The target was the manganese transport regulator from Bacillales.

Target sequence: MVISANKEKYLIEIYSNQDNEGYTRVSDLAKSLQVSVPSVSKMAKKLKDEELIEFQRYKMIKLTEKGEEVCKHLLENRHVLVQFLRYIGVDEDKVENEVKSIENTFSRDVIHLIDRFLKNTSME

Starting nanobody, numbered sequentially along the chain: EVQLVESGGGLVQPGRSLTLSCAASGFRVESAYMGWYRQAPGKQRELVAAIELEYTYYADSVKGRFTISRDNAKNSIYLQMNSLRPEDTALYYCARMSPALSSGGVVWGQGTQVTVSS

All structures and effects on binding described here were predicted by computer, and none was measured in a laboratory.

The first candidate made the swaps Arg28Tyr + Leu53Val + Met97His in the starting nanobody, which served as the reference. Binder Arg28, in CDR1, had hydrogen-bonded to target Gln18 and rested against Asp19 and Asn20. In CDR2, Leu53 had contacted target Tyr15, Lys72 and Leu75, while Met97 in CDR3 only grazed target Ser16. The candidate was predicted to bind far more weakly and was dropped. It could not be placed reliably on the target, so its contacts were unknown. Losing the arginine or shortening the leucine may have removed useful support.

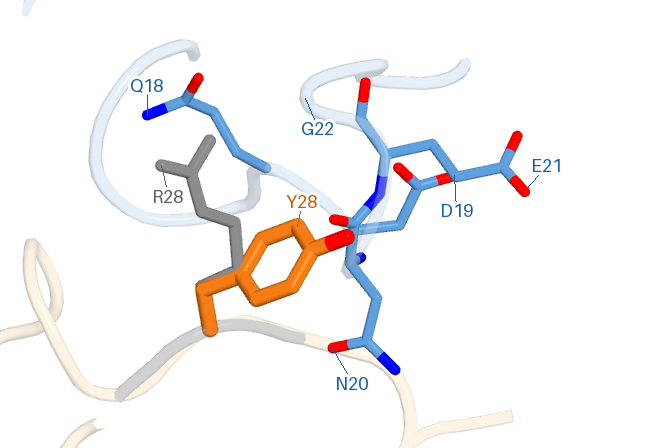
Arg28Tyr overlaid on the reference pose near target Gln18, Asp19 and Asn20, with the old side chain gray, the new one orange and target residues blue. Throughout, dashed lines are the polar contacts of just the one model drawn; the text follows the consensus of the predictions, so the two can differ.

Ser31Thr changed a CDR1 serine that had leaned on target Tyr15 and hydrogen-bonded to its backbone and to Gln18. Predicted binding was improved, and this became the reference. Threonine kept the Tyr15 interactions, although the Gln18 bond was absent here and binder Leu53 lost contact with target Lys72. The contacts did not explain the gain, though threonine's branched side chain may have steadied the loop.

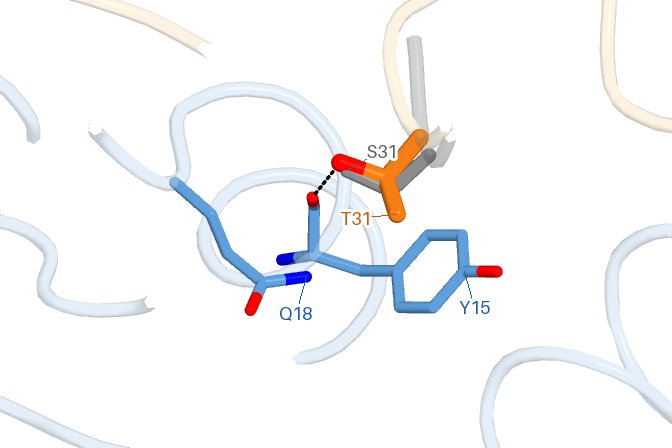
Ser31Thr beside target Tyr15 and Gln18.

Next came Thr31Tyr + Tyr57Ala + Pro99Leu. Binder Thr31 had held target Tyr15, and binder Tyr57 had lain against target Arg86 and Glu92, hydrogen-bonding to the latter. CDR3's Pro99 had nestled among target Ile12, Glu13 and Ser16, its backbone bonded to Arg78. This was a much poorer predicted binder, with no trustworthy placement. Larger residues at 31 and 99 could have crowded the target helix, while alanine could not replace an aromatic ring.

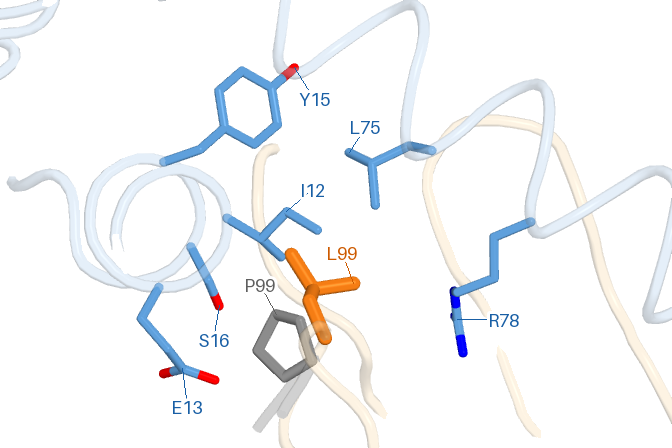
Pro99Leu among target Ile12, Glu13, Ser16 and Arg78.

In Ala32Asp + Tyr33Arg + Leu101Thr, the old alanine had brushed target Ser16, the tyrosine had skimmed Ser16, Arg78 and Glu96, and the leucine had rested on target Glu96 and Lys100. The swaps were expected to reduce affinity sharply. No dependable complex emerged. New charges in CDR1 may have been costly, particularly an arginine near target Arg78.

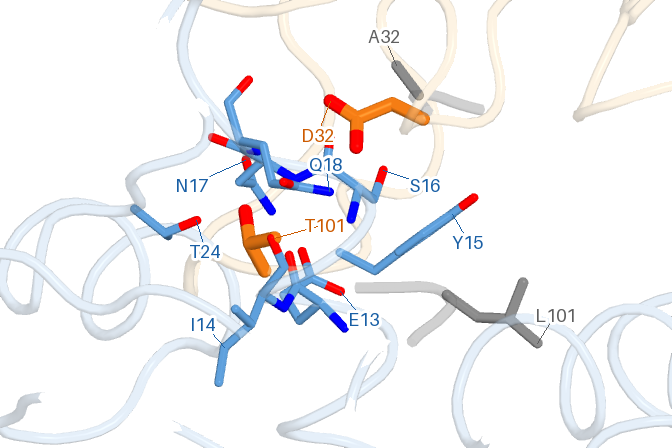
Leu101Thr and Ala32Asp overlaid on the reference pose, with target Glu13 through Gln18 and Thr24.

Leu53Glu + Arg96Gln + Met97Ser replaced a leucine touching target Tyr15 and Leu75, an arginine hydrogen-bonded to target Asn17, and the methionine near target Ser16. Predicted binding was greatly reduced, and the binder's position was uncertain. Glutamate probably suited the nonpolar patch badly, and glutamine may have lacked arginine's reach.

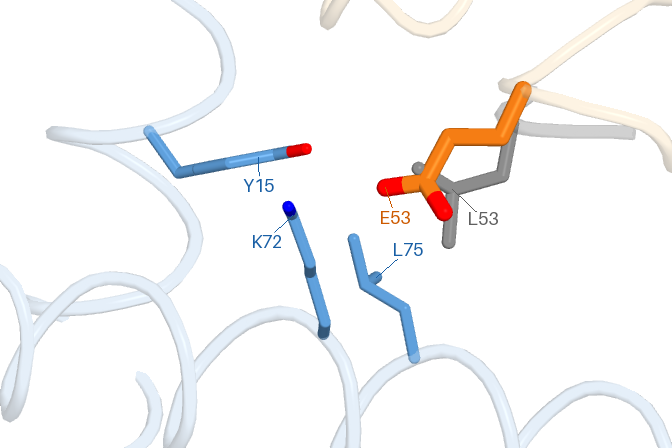
Leu53Glu overlaid on the reference pose beside target Tyr15, Lys72 and Leu75.

Thr31Arg revisited the threonine that sat against target Tyr15 and bonded to its backbone. Predicted binding was essentially unchanged, so threonine stayed. Arginine still touched Tyr15, but exchanged the backbone bond for a hydrogen bond to target Gln18 and a salt bridge to Glu68. Elsewhere, binder Glu52 lost contact with target Leu75, binder Leu101 moved from target Glu96 and Lys100 to Leu33, and binder Ser102 bonded to target Asn97. Gains and losses apparently cancelled, despite the attractive new charge pair.

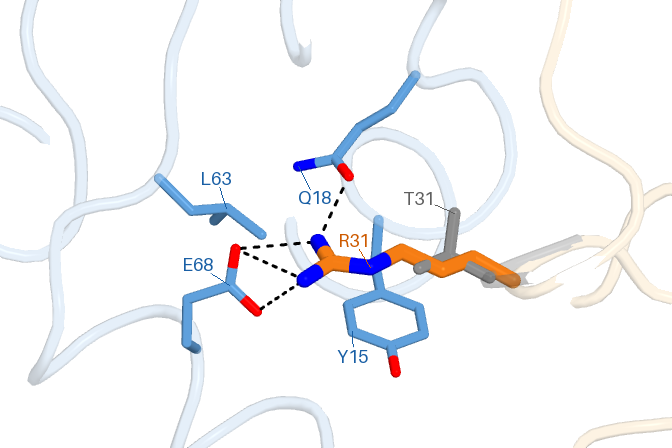
Thr31Arg with target Tyr15, Gln18, Leu63 and Glu68.

Thr31His + Glu52Tyr + Arg96Asn altered the partners of target Tyr15 and Asn17, along with binder Glu52. That glutamate had touched target Leu75, hydrogen-bonded to His79 and formed a salt bridge with Arg78. The candidate was predicted to bind much more weakly, and no reliable contacts could be read. Tyrosine could not have preserved the charge pairing, though any of the swaps might have contributed.

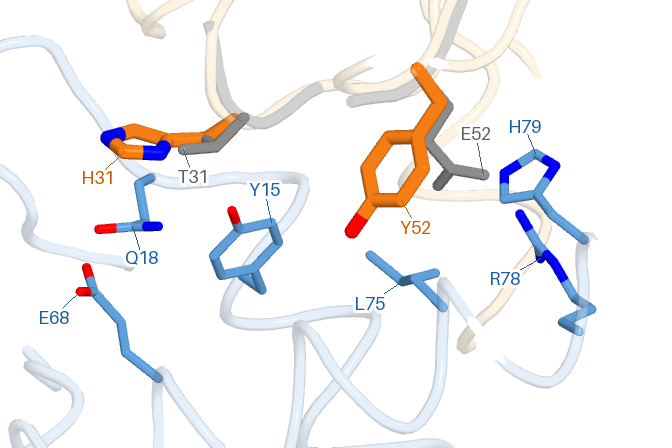
Glu52Tyr and Thr31His overlaid on the reference pose near target Tyr15, Gln18, Arg78 and His79.

Phe27Met + Tyr33Leu + Pro99Ile changed the proline seated on target Ile12, Glu13 and Ser16, plus two lightly engaged aromatics: binder Phe27 near the target's Gln18 to Asn20 loop, and binder Tyr33 near target Ser16, Arg78 and Glu96. This was a poorer predicted binder. The methionine's backbone bonded to target Asn20, and the leucine just reached Arg78. Isoleucine contacted target Ile12, Ser16 and Leu75 but lacked proline's backbone bond to Arg78. Binder Leu53 and Tyr57 also stopped resting on target Tyr15 and Glu92, respectively, suggesting that the nanobody sat less snugly.

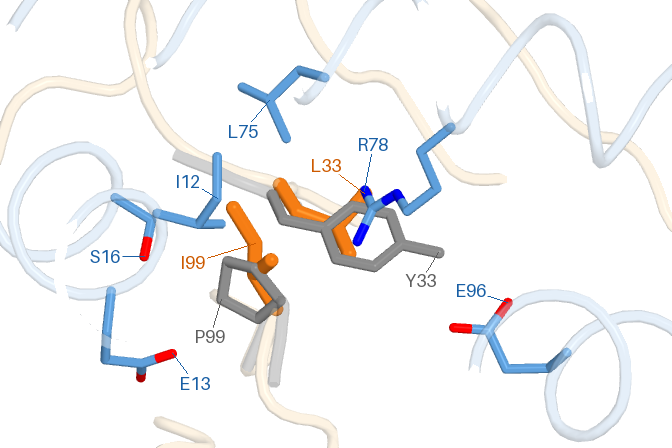
Pro99Ile and Tyr33Leu with target Ile12, Ser16, Leu75 and Arg78.

In Gly26Asn + Ser102Pro + Gly105Tyr, the glycines had only grazed target Asp19 and Ser32, respectively, while the serine had hydrogen-bonded to target Gln34 and the Ser32 backbone. The combination was expected to enhance affinity and became the reference. Binder Tyr105 now lay against target Lys31 and Ser32, with a backbone-to-backbone bond to Ser32. The asparagine and proline made only glancing contacts. The tyrosine's added surface and a stiffer CDR3 plausibly outweighed the lost serine bonds, but no swap was tested alone.

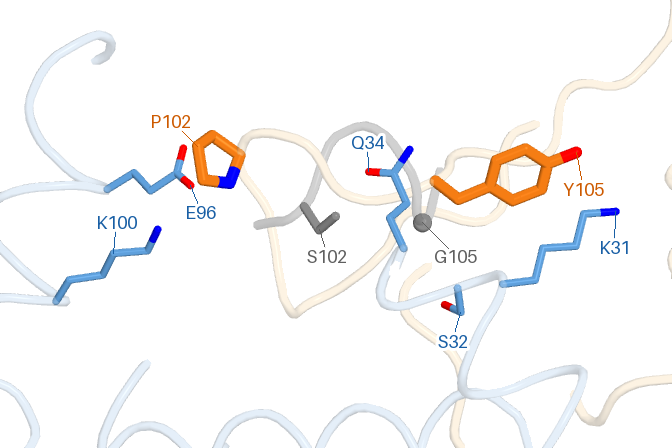
Gly105Tyr and Ser102Pro with target Lys31, Ser32, Gln34, Glu96 and Lys100.

Tyr55Phe removed the hydroxyl from a CDR2 ring resting on target Glu76 and His79. Predicted binding was about the same, and the reference stood. Phenylalanine kept the same partners, suggesting that the hydroxyl contributed little.

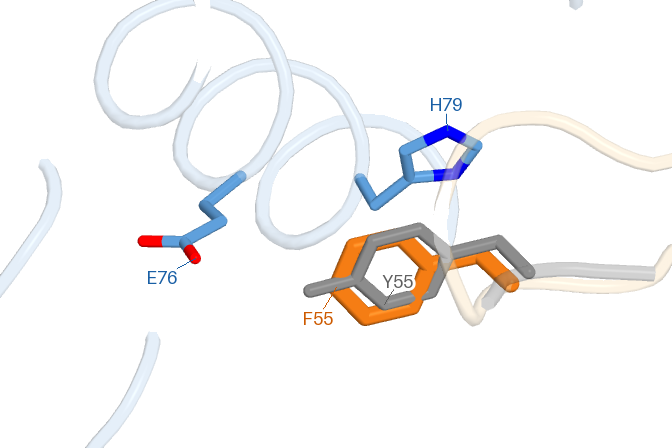
Tyr55Phe beside target Glu76 and His79.

Phe27Ser + Tyr55Phe + Leu101His combined that swap with changes to the phenylalanine skirting the target's Gln18 to Asn20 loop and the leucine touching target Glu96. This candidate was predicted to bind more tightly, and all three swaps entered the reference. Binder His101 contacted target Leu33 and Gln34 and hydrogen-bonded to the Leu33 backbone, while positions 27 and 55 kept their neighbours. New bonds joined binder framework Asn75 to target Asn20 and binder Ser98 to the target Ser32 backbone. Binder Tyr105 lost its backbone bond, and binder Arg28 and Pro99 lost some packing. Histidine's ability both to pack and to hydrogen-bond may have helped, although its effect was not separated from that of Phe27Ser.

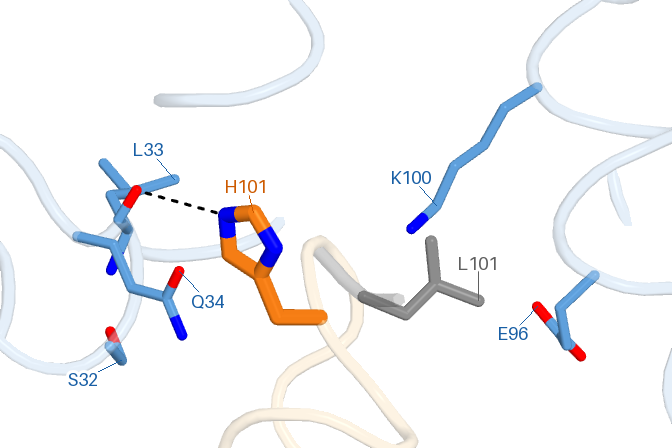
Leu101His with target Ser32, Leu33, Gln34, Glu96 and Lys100.

Tyr33Arg + Glu52Lys + Tyr57Phe replaced the tyrosine brushing target Ser16, the glutamate engaging target Leu75 and His79, and the tyrosine on target Arg86 and Glu92. Predicted binding was severely reduced, with no convincing arrangement of the complex. Adding positive charges while removing a negative one near target Arg78 may have caused repulsion.

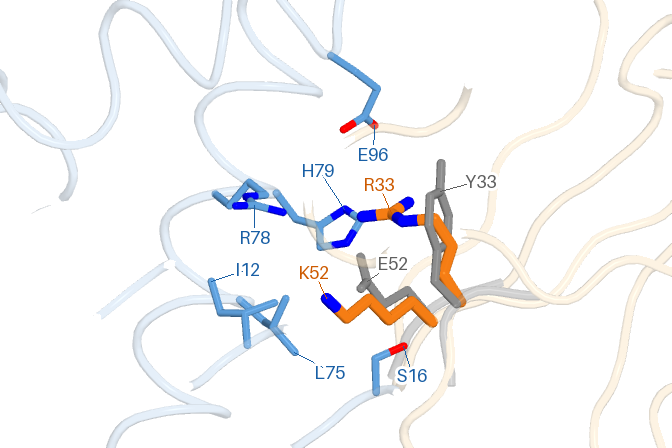
Glu52Lys and Tyr33Arg overlaid on the reference pose near target Ser16, Leu75, Arg78 and His79.

Asn26Ile + Arg96Val + Tyr105Ala exchanged an asparagine at the fringe of the target's Gln18 to Asn20 loop, the arginine bonded to target Asn17, and the ring on target Lys31 and Ser32. It was a far poorer predicted binder and could not be positioned with confidence. Valine's side chain cannot hydrogen-bond and alanine offers little surface, so CDR3 probably lost support at both ends.

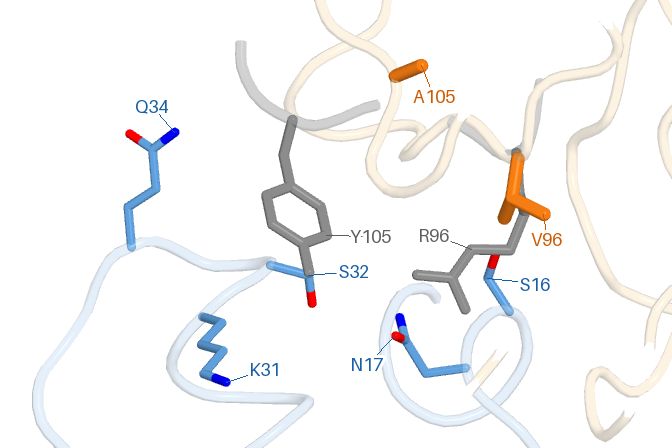
Tyr105Ala and Arg96Val overlaid on the reference pose near target Asn17, Lys31 and Ser32.

Ser103Glu changed a CDR3 serine with no persistent target contact. The swap was expected to reduce affinity and was not kept. Glutamate found no steady partner either, and binder Tyr57 lost contact with target Arg86. The local contacts left this result unexplained.

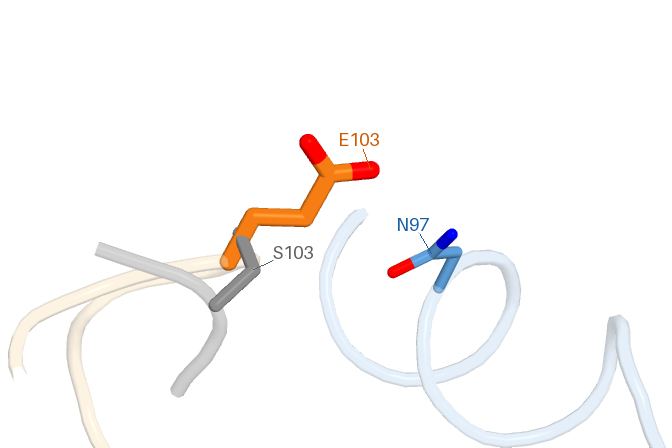
Ser103Glu near target Asn97, with the reference binder overlaid on the candidate's pose.

Ala100Val enlarged an alanine that touched target Lys9 and hydrogen-bonded through its backbone to target Glu13 and Lys100. Predicted binding was effectively unchanged, so alanine remained. Valine kept those interactions and added packing against target Glu13 and Leu33, while binder Pro99 regained contact with Glu13. However, binder Asn75 and Ser98 lost their bonds to target Asn20 and Ser32, which may have offset the extra surface.

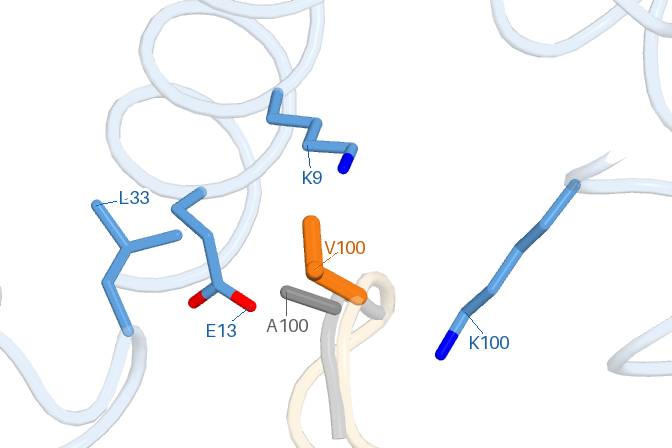
Ala100Val with target Lys9, Glu13, Leu33 and Lys100.

The best design overall carried Gly26Asn + Phe27Ser + Ser31Thr + Tyr55Phe + Leu101His + Ser102Pro + Gly105Tyr. It was predicted to bind far more tightly than the starting nanobody, with moderate confidence in the modelled interface.

Final sequence: EVQLVESGGGLVQPGRSLTLSCAASNSRVETAYMGWYRQAPGKQRELVAAIELEFTYYADSVKGRFTISRDNAKNSIYLQMNSLRPEDTALYYCARMSPAHPSGYVVWGQGTQVTVSS

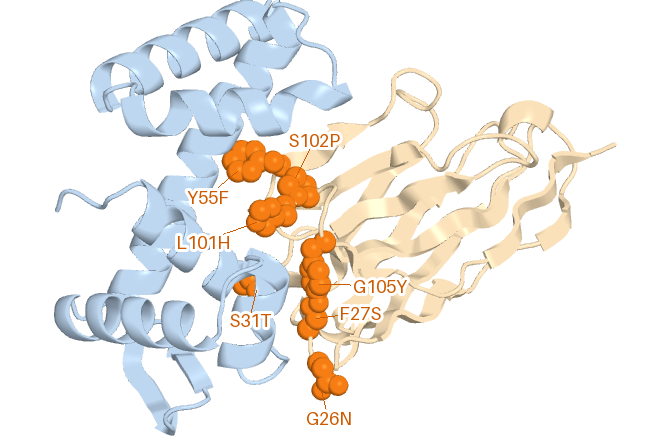
The final complex, with the target pale blue, the binder pale orange and side chains differing from the start as orange spheres.

The predictions favored a binder that engaged this target with all three loops. In CDR1, that meant Arg28 bonding to target Gln18 and threonine at 31 against target Tyr15, with arginine a comparable alternative. In CDR2, it meant acidic Glu52 near target Arg78 and His79, nonpolar Leu53 on target Tyr15 and Leu75, either tyrosine or phenylalanine at 55, and Tyr57 on target Arg86 and Glu92. In CDR3, it meant Arg96 reaching target Asn17, Ser98 bonding to target Glu13, proline at 99, and alanine or valine at 100. His101 and Tyr105, accompanied by Pro102, extended the packing over target Lys31 to Gln34.

The predictions disfavored glutamate at binder position 103. They also went against candidates that put positive charge at 33 or 52, put negative charge at 32 or 53, enlarged Pro99, or replaced Arg28, Leu53, Tyr57 or Arg96. Those warnings all came from combined swaps, so the cost of each individual change remained an inference.